Client: How does a nanobody grip a β-sheet surface that mixes greasy side chains with lysines, hydroxyls and bare glycines? My target is the copper binding protein CusF from Alphaproteobacteria.

Target: MKKILPAILLAIATAGASQPAFAHGATQPKHGGIVSMSGETLFELVNAPTGIQLFVVDDDEPVVATAMTAKLSLDAGGKTQNIMLKPAAGNRFDGPVLKLKPGAKLGVLVIDKTSQAHLGTTFIIK

Starting nanobody: QVQLVESGGGLVQAGGSLRLSCAASGSISSFIVMGWYRQAPGKQRELVAAIFNTGVILYADSVKGRFTLSRDNAKNTVYLQMNSLKPEDTAVYYCNVGRRSDYWGQGTQVTVSS

This is the structural model for those sequences.
């Protein structure tokens, strides 16, 4: 139905920031990042000066980052970089500083260590 | 509902190659990510490779450079080309969509002999 528009921090450098937000289905970033909704799972990606940050909320409940593994695949300029994210406080996972240029594609895969639940999404940097 | 069927396993000598197939009965575009997993005796299932609906691919470090994941949207099939196989690649290989883990089928056995 409604797509989560990631024209927040990274799209400020582009003309795409004025995307319409819709009623109750629209999800605002909580950490100033770009948001992607996959089924009932909300992913927020923040490209902070200290490194990439991923926040995950599943079925309206923040995940416990230490109970999960999180991997990120960055495809930019025809080169693929795989990054293991480190669990941090709460529902945050931390990664290295990345140069996210327009057109870069990110795949995110988060796996619950106990239940083997697989949560995934994609981001395309604008 | 999409049903996934794995095939292409078998016995191969170390250094050899196999191509696994994951055939879907419906459109694979309804899944954001599809992945191959493997389980060796006495081990937990581990991710081998995943392909996202954008074409981005993630490989486990242990297989990077040796395995290649691809998809054929016309056939609703995902392929895992496994080259330079090692005895430690011996496992049952499963295809899964990554949304829910309770649909692990029978898988396809890969056995790499030295």
């Amino acid at each position: 139905m409604k797509k989560i528009l990631p024209a927040i921090l990274l799209a400020i450098a582009t003309a795409g920031a004025s995307q319409p937000a819709f009623a109750h289905g629209a999800t605002q970033p909580k950490h100033g990042g770009i948001v992607s909704m996959s089924g009932e799972t909300l992913f927020e990606l923040v490209n902070a000066p200290t490194g990439i940050q991923l926040f995950v909320v599943d079925d309206d409940e923040p995940v416990v980052a230490t109970a999960m593994t999180a991997k990120l695949s960055l495809d930019a300029g025809g080169k693929t970089q795989n990054i293991m994210l480190k669990p941090a406080a709460g529902n945050r996972f931390d990664g290295p500083v990345l140069k996210l240029k327009p057109g870069a594609k990110l795949g995110v895969l988060v796996i619950d260590k106990t239940s083997q639940a697989h949560l995934g999404t994609t981001f395309i940097i604008k | 509902q999409v049903q996934l069927v794995e095939s292409g396993g078998g016995l191969v000598q170390a250094g050899g190659s196999l191509r696994l197939s994951c055939a879907a009965s419906g459109s694979i575009s309804s899944f954001i990510v599809m992945g191959w997993y493997r389980q060796a005796p006495g081990k937990q299932r581990e991710l081998v490779a995943a392909i996202f609906n954008t074409g981005v691919i993630l490989y486990a470090d242990s297989v990077k450079g040796r395995f290649t994941l691809s998809r054929d949207n016309a056939k609703n099939t995902v392929y895992l080309q496994m080259n330079s196989l090692k005895p430690e690649d011996t496992a049952v290989y499963y295809c899964n969509v990554g949304r829910r883990s309770d649909y692990w089928g029978q898988g396809t056995q890969v056995t790499v002999s030295s």

Consultant: It has to cover nonpolar surface while leaving polar groups a partner or access to water. All structures here are predicted, and each outcome comes from comparing modelled interfaces, not from measurement. Numbering runs sequentially along each chain, without an antibody scheme. Swaps are made in the parent, the best binder so far, and the residues they contact are CusF's.

Client: In CDR2, V56 touches S73 and K105, and L58 touches K71 and S73. In CDR3, G98 and R99 graze H118. Does V56L+L58I+G98K+R99F make a weaker binder?

Consultant: Yes, it is predicted weaker. L56 shifts from S73 toward D75, I58 adds N82, K98 meets H118 and F99 finds no stable partner. These contacts don't explain the loss.

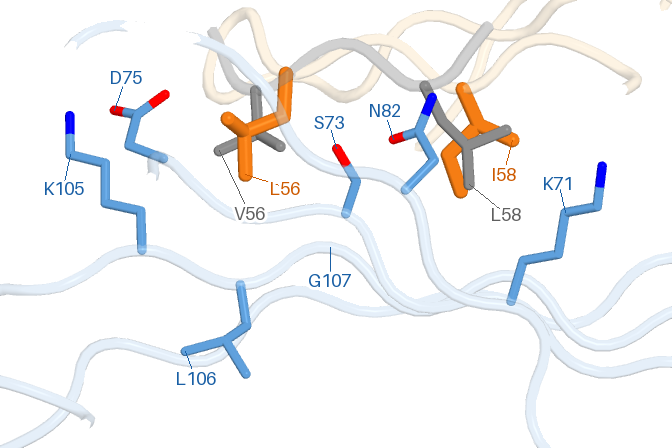
V56L+L58I near target K71, S73 and K105, with old side chains gray, new ones orange and target residues blue. In every panel, a dashed line is a polar contact in that particular model; the discussion ignores those that don't recur across predictions.

Client: F52 in CDR2 lies against G107, V108 and T122. Before I order F52D, does it hurt binding?

Consultant: Yes, predicted binding suffers badly, and no reliable pose emerges. Glycine leaves room for a ring to lie on the sheet, where burying a charge is probably costly.

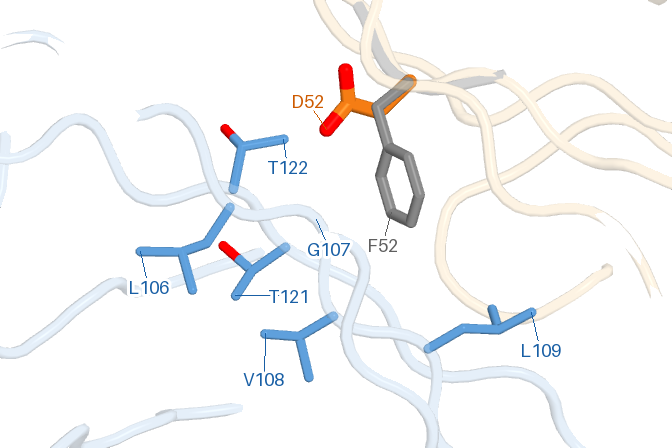
F52D laid onto the parent's pose, beside target G107, V108 and T122.

Client: In CDR1, I32 touches S38 and T121, while V33 skims L109 and G120. Tell me if changing these along with F52 and V56, as I32S+V33Y+F52V+V56Q, compromises binding.

Consultant: Yes, severely, in the prediction. The binder cannot be placed with confidence. Losing the ring is a plausible cause, but this trial doesn't isolate it.

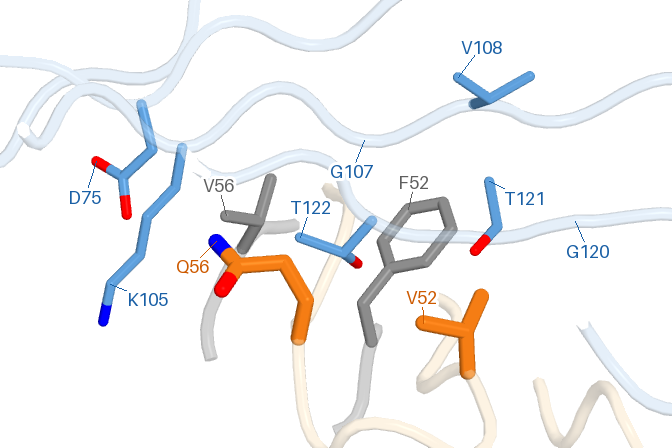
F52V+V56Q with target K105, G107 and T122.

Client: F52Y keeps a ring at the position over G107. Does it strengthen the hold?

Consultant: No, modelled binding gets far weaker, again without a trustworthy pose. Only a hydroxyl is added, so this spot seems to lack room or a partner for a polar group.

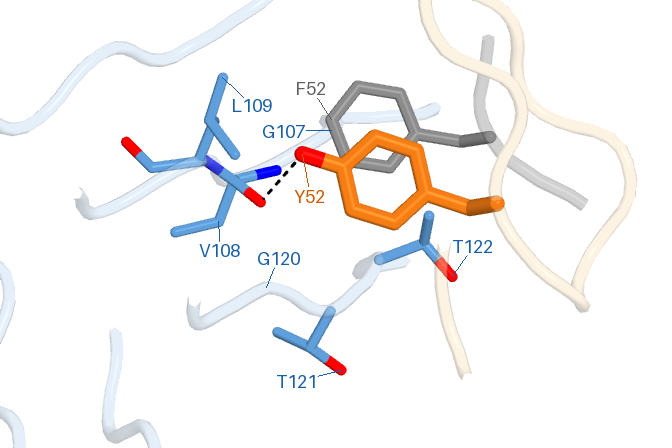
F52Y with target G107, V108 and L109.

Client: T54 in CDR2 touches T122 and makes a backbone hydrogen bond to K105. My supervisor asks whether T54I binds better than the parent.

Consultant: Yes, it is the better predicted binder and becomes the parent. The hydrogen bond goes, but I54 nestles against K105, T122 and I124. Nonpolar contact with I124 and the lysine's hydrocarbon stem probably outweighs that loss.

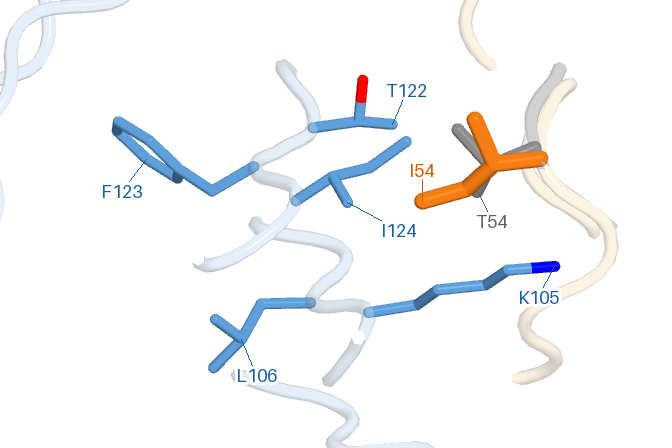
T54I among target K105, T122 and I124.

Client: Does I54Y, in that same niche, make a weaker binder?

Consultant: Yes, a much weaker one by prediction. Y54 keeps only T122, although binder S101 gains contact with H118. The ring is probably too bulky for the niche.

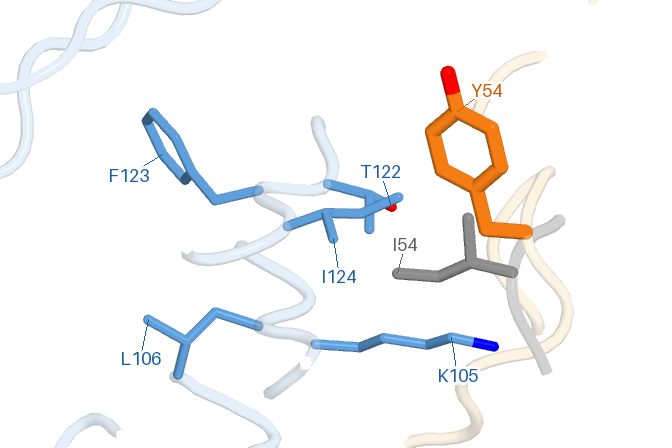
I54Y with target K105, T122 and I124.

Client: The parent's R99 now hydrogen bonds to the backbones of S38 and H118. I32M+F52L+L58P+R99Y also alters the residues touching T121, G107 and K71. Before I order it, does it hurt?

Consultant: Yes, computed binding suffers greatly. Y99 bonds to E40 and T41, and P58 retains K71 and S73, but M32 disengages and L52 slides to G120 and T121. The binder appears to sit differently, and no single swap can be blamed.

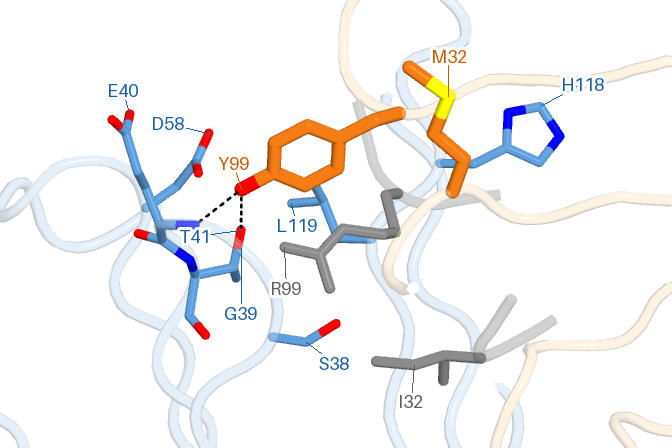
R99Y+I32M near target S38, E40, T41 and H118.

Client: Y59 in CDR2 only brushes N82, while V56 and L58 flank S73 and R99 reaches S38. Tell me if V56N+L58N+Y59T+R99N compromises binding.

Consultant: Yes, predicted binding is compromised. N56 hydrogen bonds to the backbones of S73 and K105, N99 bonds to S38, N58 leaves S73 and T59 stays marginal. The new bonds may not repay the cost of stripping water from these amides.

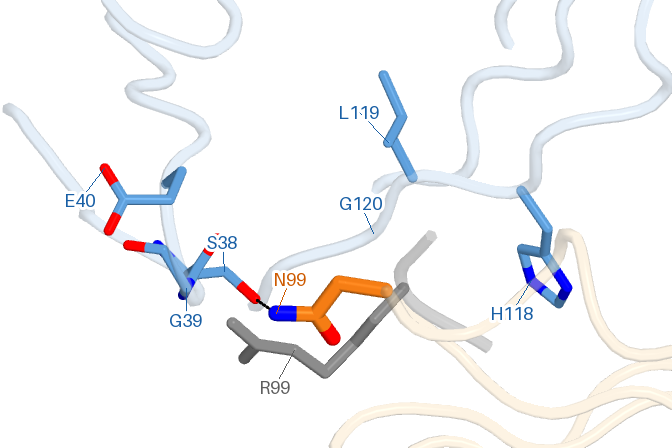
R99N beside target S38 and H118.

Client: Next to V56, I57 makes a backbone hydrogen bond to S73. In CDR3, N96 grazes H118, and R100 touches L119 and forms a salt bridge with target D58. Does V56W+I57L+N96Y+R100N strengthen the hold?

Consultant: No, binding is expected to be far weaker, and the pose is uncertain. Crowding by the large rings or losing the salt bridge could be responsible.

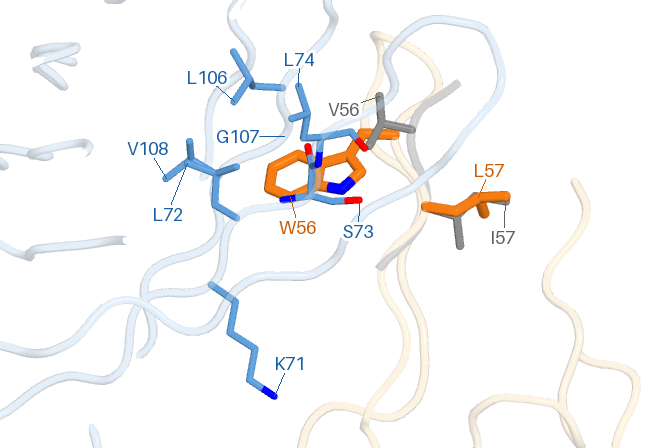
V56W+I57L laid onto the parent's pose, near target K71, S73 and G107.

Client: M34 in CDR1 has no lasting contact, V56 touches S73 and K105, G98 skims H118, and R99 bonds to S38 and H118. Is M34L+V56T+G98L+R99G a better binder than the parent?

Consultant: Yes, it is predicted to be better, and all four swaps join I54 in the parent. T56 hydrogen bonds to S73 and touches D75, L98 covers H118 and L119, and L34 and G99 make no steady contact. Threonine adds a hydroxyl within valine's shape, and leucine supplies surface that glycine lacks. Either may help, but neither is isolated.

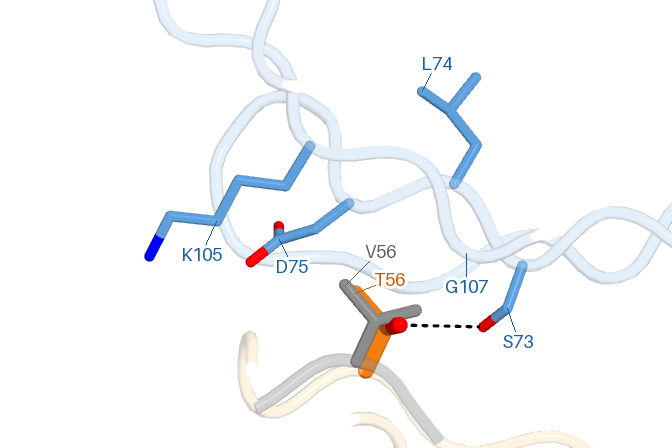
V56T beside target S73, D75 and K105.

Client: D102 in CDR3 hardly reaches H118. Does D102L make a weaker binder?

Consultant: No, a far stronger one in the prediction, and it becomes the parent. L102 rests against H118, and binder Y59 gains a backbone bond to N82, although framework Q44 and L47 lose contacts. Leucine probably covers the histidine ring without the cost of dehydrating a carboxylate.

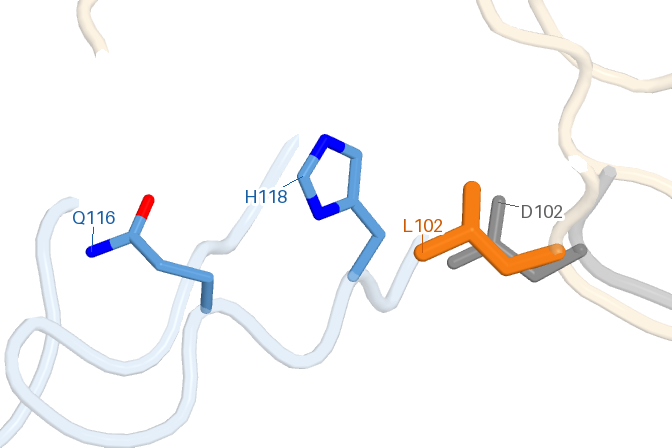
D102L beside target Q116 and H118.

Client: V33 just brushes L109. Before V33T goes on the order sheet, does it hurt?

Consultant: No, it is predicted to be essentially neutral, so the parent stays. T33 has no steady partner, and some contacts elsewhere lapse. This peripheral position apparently tolerates a polar residue of similar shape.

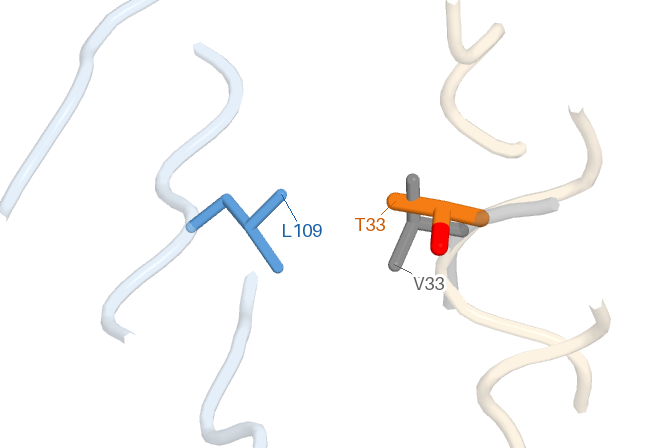
V33T near target L109.

Client: I32 now lies on G120 and T121. Tell me if I32S compromises binding.

Consultant: Yes, modelled binding is compromised. S32 only skims S38 and G120, and binder I54 loses L106. Serine is probably too small and polar to cover this stretch of strand.

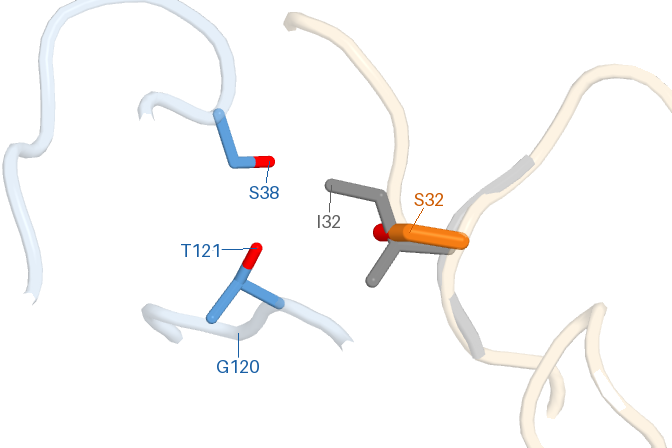
I32S with target S38, G120 and T121.

Client: I54 touches K105, L106, T122 and I124, I57's backbone bonds to S73 and N82, and L98 covers H118 and L119. With peripheral V33 changed too, does V33T+I54F+I57T+L98H strengthen the hold?

Consultant: No, predicted binding gets far weaker. F54 leaves I124, T57 loses the S73 bond and H98 keeps leucine's partners. V33T is neutral alone, which points to the others, perhaps again a ring at 54.

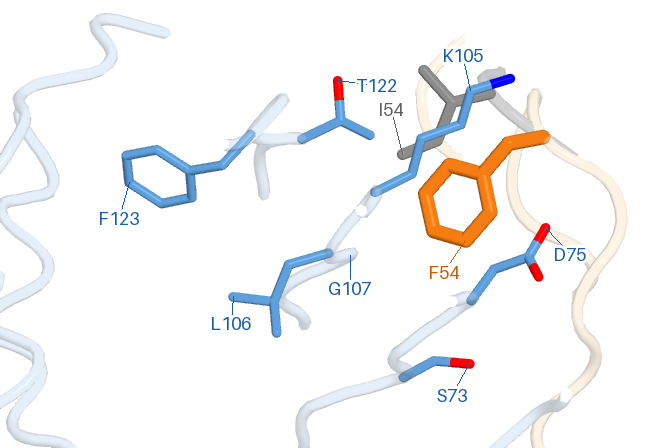
I54F among target D75, K105, G107 and T122.

Client: T56 touches S73, D75 and K105, and N96 hydrogen bonds to H118. With I54 and L98 also replaced, is I54R+T56V+N96G+L98Y better than the parent?

Consultant: No, it is a much poorer binder by prediction. R54 still reaches I124, V56 keeps threonine's neighbours and Y98 bonds to H118's backbone, but G96 loses its bond. That loss, or a charge in the nonpolar niche, may contribute.

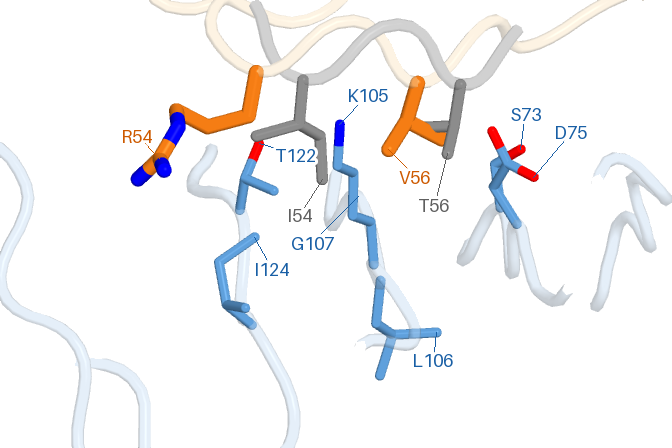
I54R+T56V near target S73, K105 and I124.

Client: F52 now spans S73, G107, V108, L109 and T122, and L58 touches K71, S73, N82 and L109. I32N+F52L+T56Y+L58N also changes the residues on T121 and D75. Before I order it, does it hurt?

Consultant: Yes, expected binding suffers heavily, with no dependable pose to inspect. Removing so much nonpolar surface at once is a likely reason.

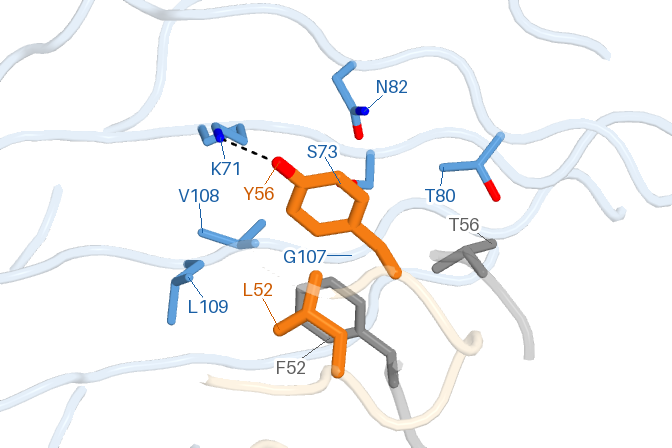
F52L+T56Y with target S73, G107 and L109.

Client: Which design comes out best?

Consultant: The one carrying M34L+T54I+V56T+G98L+R99G+D102L. It is predicted to bind far better than the start, with a confidently modelled interface.

Final sequence: QVQLVESGGGLVQAGGSLRLSCAASGSISSFIVLGWYRQAPGKQRELVAAIFNIGTILYADSVKGRFTLSRDNAKNTVYLQMNSLKPEDTAVYYCNVLGRSLYWGQGTQVTVSS

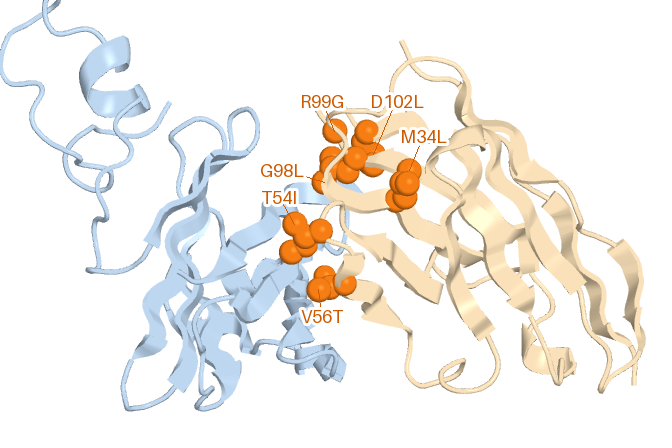
The final complex, with CusF pale blue, the binder pale orange and side chains that differ from the start as orange spheres.

Client: So what does this target want from a binder?

Consultant: The predictions favor nonpolar side chains sized to the sheet: phenylalanine at binder position 52 over G107, isoleucine at 54 beside I124, and isoleucine at 32 on G120 and T121. They also favor surrounding target H118. Leucine at 102 gives the clearest gain there, alongside binder Y37, N96, L98 and W104. Along S73 and N82, the best design has a compact threonine at 56, leucine at 58 and backbone hydrogen bonds from 57 and 59, though that evidence comes only from combined swaps.

The predictions argue against a charge or hydroxyl at 52, a bulky ring at 54, serine at 32, and trading nonpolar contact for polar side chains merely to add hydrogen bonds.